# Designing a minibinder for a Bacillaceae receiver domain protein

The target is a cyclic-phosphate processing receiver domain-containing protein from Bacillaceae.

Target sequence: MEKISVFLDDIREAPDGYVLAETMDECLNLLKNFEIEHLSLDHDLLNNTRNGTMLVEIMVSEKLFANRITIHSANSVRLRECTIP

Starting binder: MPKKTIILEIESNASEEEAEEIRKEIEEALKENPSIVDVIKSMIRAVPRAKGKKKTLLRFEFEV

Co-folded model of the target and the binder:
């Protein structure tokens, strides 16, 4: 069975060797169709939506796990720091 | 069949001091919460505002 790695982020490009999912629905579809070696989840996506933990709850209820799950952070704060007067 | 272990990681721009605080929070969650959902929720809440210049990786193991 083919194993892939998934990068869930609606802003950034996926790292080399990763399949990009821009939405939670895309991420779930990949989890259902492939074995996942590494699942990297955008913290801002998980934290800023009313359904932020729903993805994880569905993963558990359907037993769709990855061998390694990372919550990665965005660097958008760096752009605001560059504008400090 | 052997137990499956999932590696859980937090990528953060936290200082070393902040990272240690986050590590303690997640370790307590791992002891108190048998559900991976609750652990991941704790991880999401524990990520501080990005202040550092350098990413720090925190790694945990969860058995399912």
């Amino acid at each position: 069975m083919e194993k892939i790695s998934v990068f869930l982020d609606d802003i950034r490009e996926a790292p080399d060797g990763y399949v990009l999912a821009e939405t939670m629905d895309e991420c779930l579809n990949l989890l259902k169709n492939f074995e996942i070696e590494h699942l990297s989840l955008d913290h801002d996506l998980l934290n800023n939506t009313r359904n932020g933990t729903m993805l994880v709850e569905i993963m558990v209820s359907e037993k769709l796990f990855a061998n390694r799950i990372t919550i990665h952070s965005a660097n958008s704060v760096r752009l605001r720091e560059c504008t400090i007067p | 069949m052997p137990k499956k272990t999932i590696i859980l990681e937090i990528e953060s721009n936290a200082s070393e001091e902040e990272a240690e605080e986050i590590r303690k929070e997640i370790e307590e969650a791992l002891k108190e919460n048998p559900s991976i959902v609750d652990v991941i929720k704790s991880m999401i809440r524990a990520v501080p505002r990005a202040k550092g210049k350098k990413k720090t990786l925190l790694r945990f193991e969860f058995e399912v």

Every structure and binding outcome here is a computed prediction, untested by experiment.

1. Could editing E to S at position 9 and K to Y at position 41 tighten the binder's hold? Its strand residue E9 and helix residue K41 form salt bridges with target R68 and E57, respectively. No, the predicted hold is far looser. No reliable complex emerges, possibly because both charge pairs are removed.

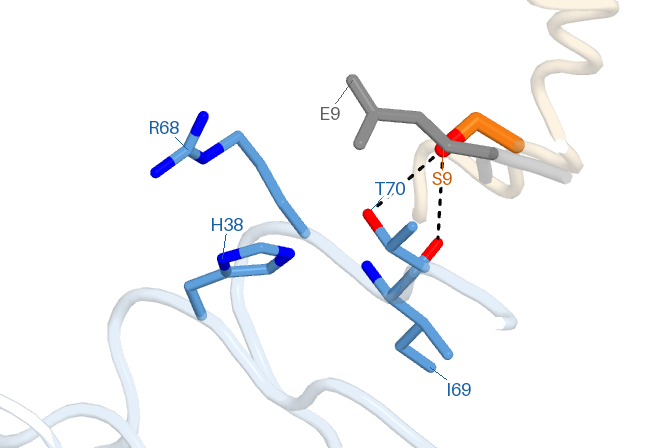
E to S at position 9, with the old side chain gray, the new one orange, and target H38, R68, I69 and T70 blue. Throughout, dashed lines are the polar contacts of just the one model drawn; the discussion ignores those that don't recur across predictions.

2. Would E to L at position 11 and I to L at position 40 tighten or loosen the grip? Binder E11 lies along target I71, H72 and S73, while I40, on the interface helix, touches target V56. Loosen it greatly, the prediction says. The binder has no convincing placement, leaving the cause unclear.

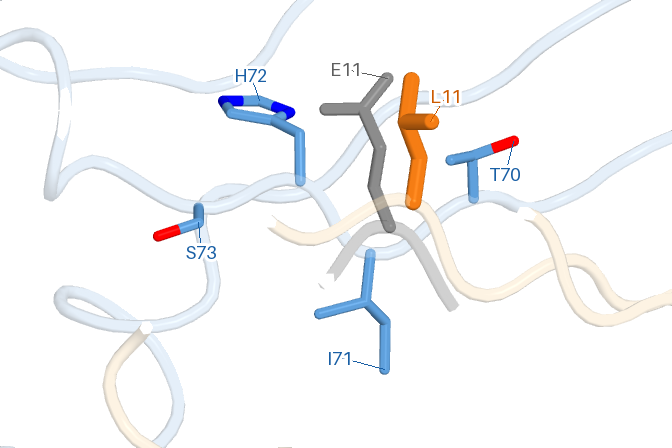
E to L at position 11, beside target I71, H72 and S73.

3. How does S to A at position 12, a strand site grazing target S73, affect affinity? Predicted affinity increases, making this the running best. Alanine still only grazes S73, while binder I44 gains contact with target H43, so the benefit may be indirect.

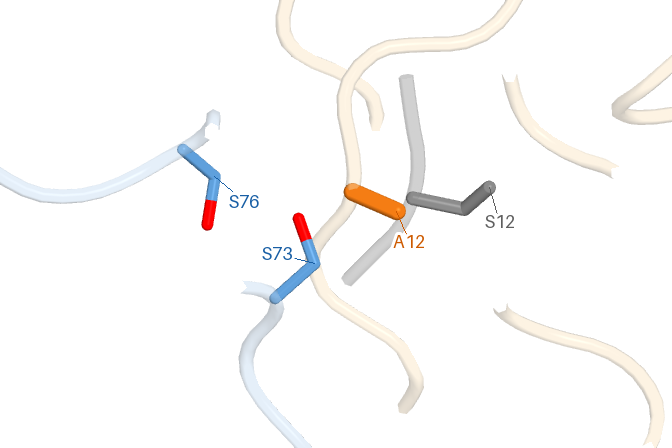
S to A at position 12, near target S73 and S76.

4. Could I to A at position 10, a strand site just brushing target I71, give a tighter hold? No, the modelled hold is looser. The faint contact persists, suggesting that the larger isoleucine supports the binder's own fold.

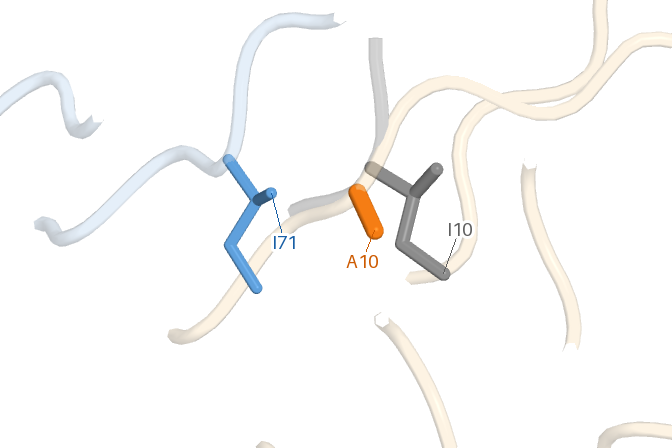
I to A at position 10, near target I71.

5. Would L to P at position 8 and E to Q at position 11 tighten or loosen the grip? Binder L8 rests on target I69, and E11 pairs its backbone with target I71 and S73. The predicted grip loosens sharply, with no dependable bound structure. Proline lacks a backbone NH and may distort the pairing strand, though its effect is not isolated.

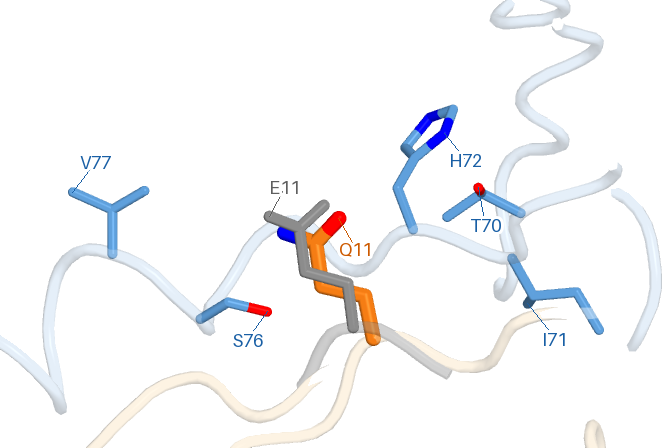
E to Q at position 11, beside target I71, H72 and S76.

6. What happens to affinity with I to Y at position 6 and E to Y at position 11? Binder I6 nestles against target F65 and I69, and E11 against target H72 and S76. Computed affinity falls steeply. The binder's placement becomes uncertain, perhaps because bulky rings crowd the paired strands.

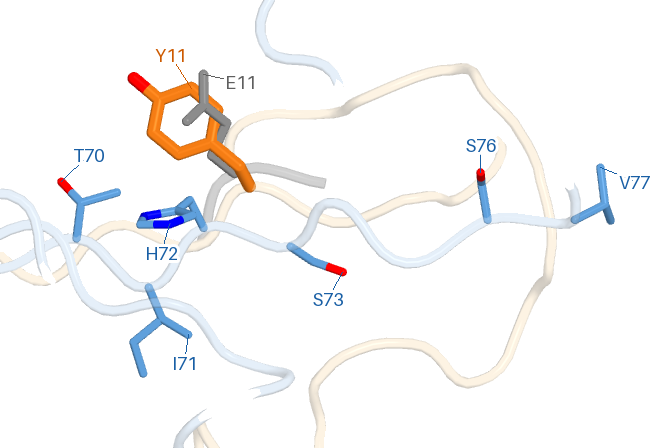
E to Y at position 11, near target H72, S73 and S76.

7. Could I to K at position 7 and K to V at position 55 tighten the hold? Binder I7 leans on target R68, while K55, on the second strand, hydrogen-bonds to target S76. No, a much looser hold is predicted. Position 7 keeps its backbone pairing but loses the R68 contact, and V55 merely brushes target N75. Repulsion from R68 and the lost hydrogen bond could both contribute.

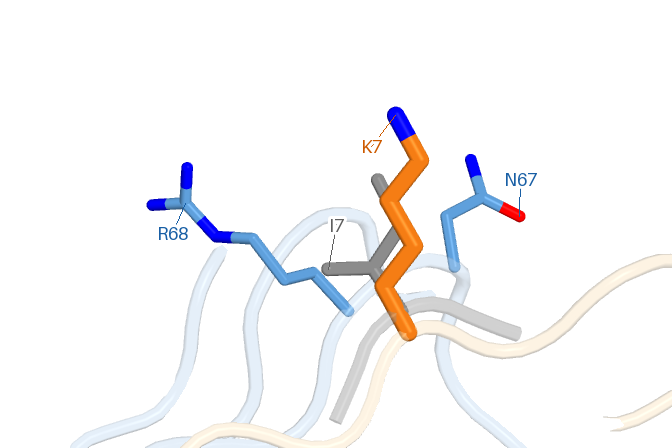
I to K at position 7, beside target N67 and R68.

8. Would V to L at position 37 and V to M at position 47 tighten or loosen the grip? On the binder's helix, V37 meets target V56, E57 and V60, and V47 meets target H43. The predicted grip tightens, and this design becomes the running best. L37 keeps those neighbours, while M47 also reaches target I71 and S73. Longer nonpolar side chains probably fill the interface better, although neither edit can be credited alone.

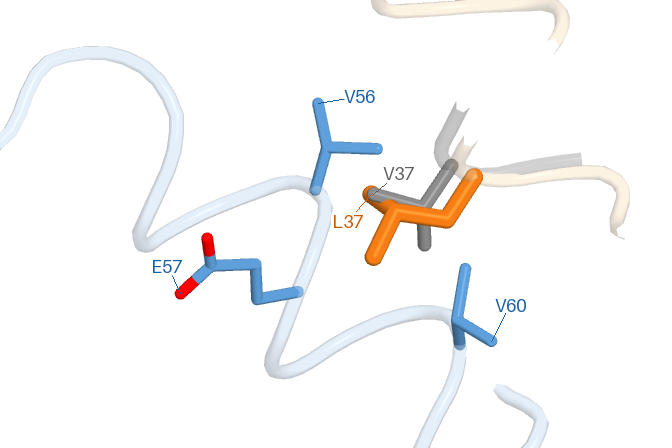
V to L at position 37, against target V56, E57 and V60.

9. How do E to F at position 9 and L to K at position 37 affect affinity? Binder E9 engages target R68 and T70, and L37 covers target V56, E57 and V60. Predicted affinity drops greatly, with no trustworthy complex. Losing a salt bridge and placing charge against valines are both plausible costs.

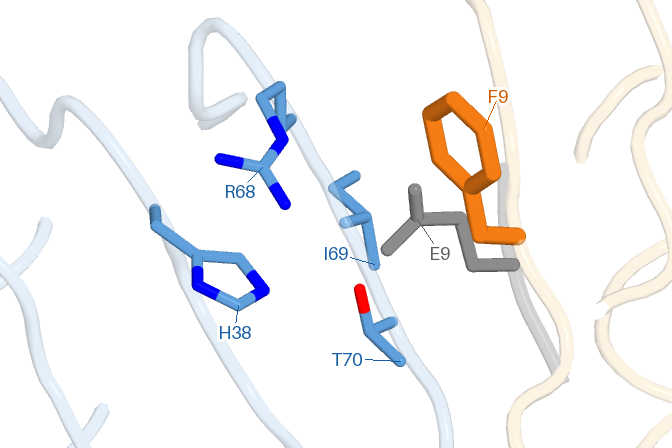
E to F at position 9, near target H38, R68 and T70.

10. Could I to Q at position 6 and I to N at position 10 tighten the hold? Binder I6 contacts target F65 and I69, while I10 skims target I71. No, the expected hold is far looser. No clear binding arrangement appears, and polar replacements may weaken both the hydrophobic interface and the binder's core.

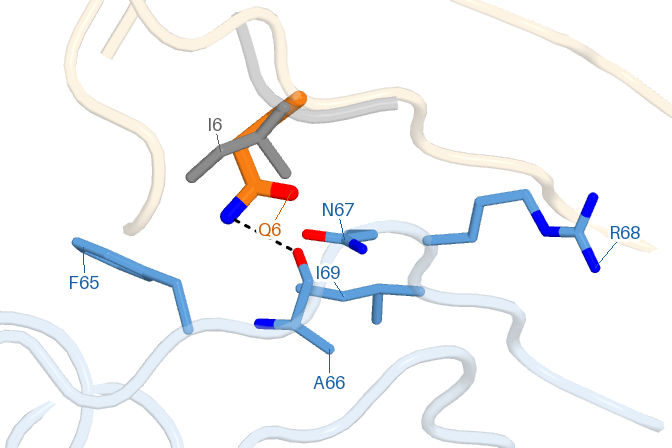
I to Q at position 6, near target F65 and I69.

11. Would E to L at position 9 and K to E at position 41 tighten or loosen the grip? The existing residues pair with target R68 and E57, respectively. The modelled grip loosens drastically, and the binder cannot be placed reliably. Both salt bridges are sacrificed, and binder E41 may repel target E57.

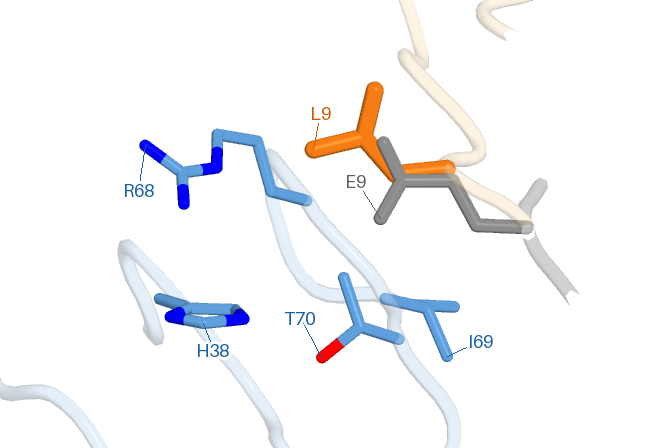
E to L at position 9, near target H38, R68 and T70.

12. What do E to I at position 9 and I to L at position 36 do to affinity? Binder E9 contacts target R68 and T70, and its helix residue I36 touches target V60 and F65. Predicted affinity is about the same, so neither edit is kept. I9 loses the salt bridge but retains backbone pairing and contact with target T70, and L36 keeps the same partners. Isoleucine's preference for strands may offset the loss.

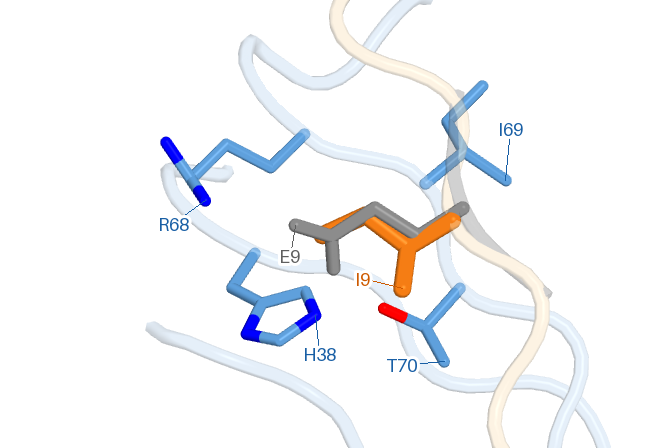
E to I at position 9, near target R68, I69 and T70.

13. Could L to F at position 37 and P to K at position 48 tighten the hold? On the binder's helix, L37 meets target V56, E57 and V60, and P48 meets target H43. No, the computed hold is looser. F37 trades target V60 for T53, K48 makes only glancing contact, and binder K41 loses its salt bridge. The ring may shift how the helix sits.

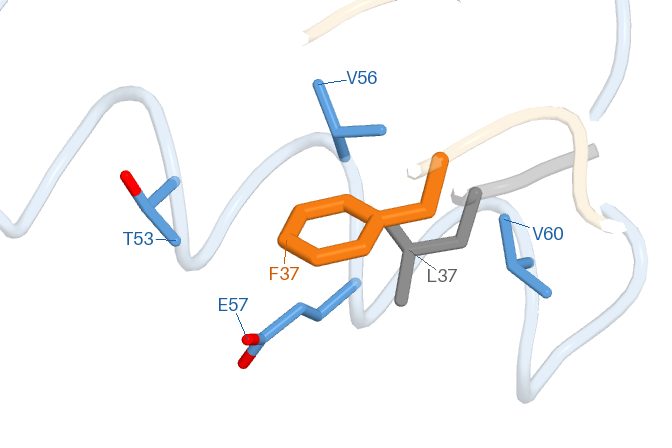
L to F at position 37, among target T53, V56, E57 and V60.

14. Would I to F at position 40 and K to I at position 41 tighten or loosen the grip? Binder I40 touches target V56, and K41 pairs with target E57. The predicted grip is far looser. F40 adds target V60 and I69, but the salt bridge disappears, as does the backbone pairing of binder E11 with target S73. Extra bulk may pry the interface apart.

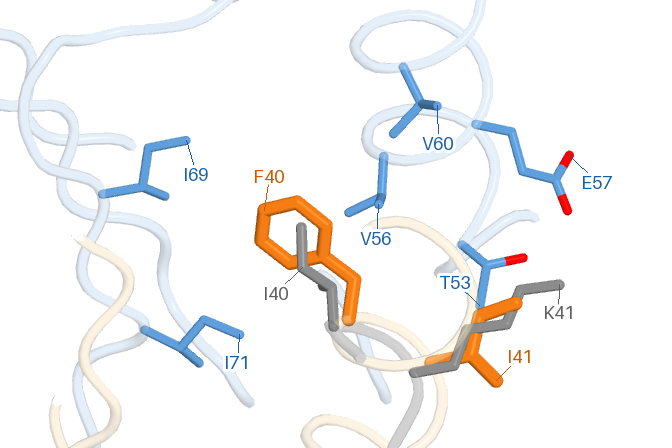
I to F at position 40 and K to I at position 41, near target T53, V56, E57, V60 and I69.

15. How does affinity respond to I to W at position 40 and M to R at position 47? Binder I40 sits on target V56, and M47 spans target H43, I71 and S73. Expected affinity decreases greatly. W40 adds target M59, V60 and I69, R47 retains only target H43, and backbone pairing with target S73 again breaks. Crowding and lost methionine packing probably outweigh the added contacts.

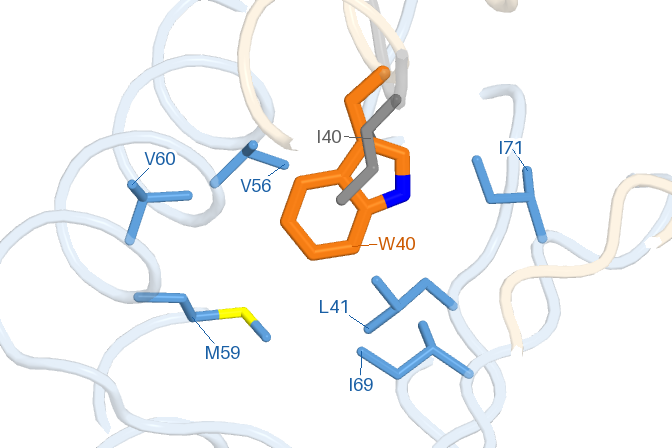
I to W at position 40, among target V56, M59, V60 and I69.

16. Could M to G at position 1 and I to M at position 22 tighten the hold? These sites, at the binder's tip and in its first helix, have no lasting target contact. Yes, the predicted hold is tighter, giving a new running best. Neither new residue steadily touches the target, so contacts do not explain the gain.

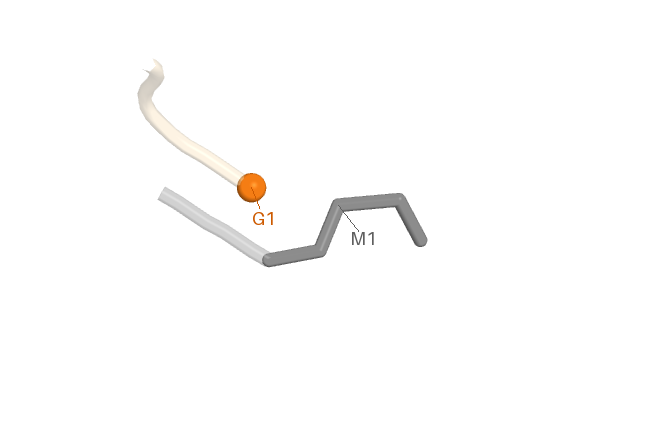
M to G at position 1, with no target residue close enough to draw.

17. Would E to L at position 11 and K to R at position 31 tighten or loosen the grip? Binder E11 touches target I71, H72, S73 and S76, while K31, in the binder's first helix, has no persistent target partner. Likely neither: the predicted grip is similar, and the running best stands. L11 loses target S76 but keeps the backbone pairing and target H72. This tolerance hints that the position 40 edit hurt design 2, although the surrounding sequence differs.

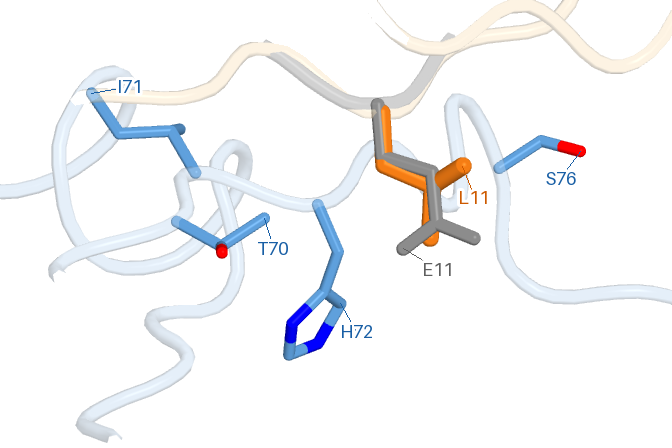
E to L at position 11, beside target I71, H72 and S76.

The overall best is design 16, predicted to bind far better than the start, with a confidently modelled interface. It carries M to G at position 1, S to A at 12, I to M at 22, V to L at 37 and V to M at 47.

Final binder: GPKKTIILEIEANASEEEAEEMRKEIEEALKENPSILDVIKSMIRAMPRAKGKKKTLLRFEFEV

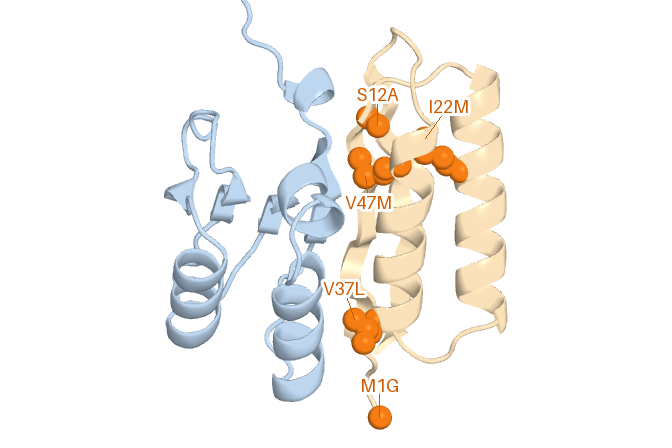
The final complex, with the target pale blue, the binder pale orange and side chains that differ from the start as orange spheres.

The predictions favor a binder strand whose backbone at positions 7, 9 and 11 pairs with the target's edge from N67 to S73, with hydrophobic I6, I7 and L8 alongside. Glutamate suits positions 9 and 11, though isoleucine at 9 and leucine at 11 appear tolerable. Position 10 prefers isoleucine to alanine, and 12 prefers alanine to serine.

On the binder's helix, they favor nonpolar, nonaromatic residues: I36, L37 and I40 over target V56, V60 and F65, and M43, I44 and M47 around target H43, L46 and I71. Binder K41 complements target E57. With the caution that these lessons come from paired edits, the predictions argue against proline in the strand, rings at 6, 37 or 40, polar or charged residues at hydrophobic sites, and replacing I40 or K41.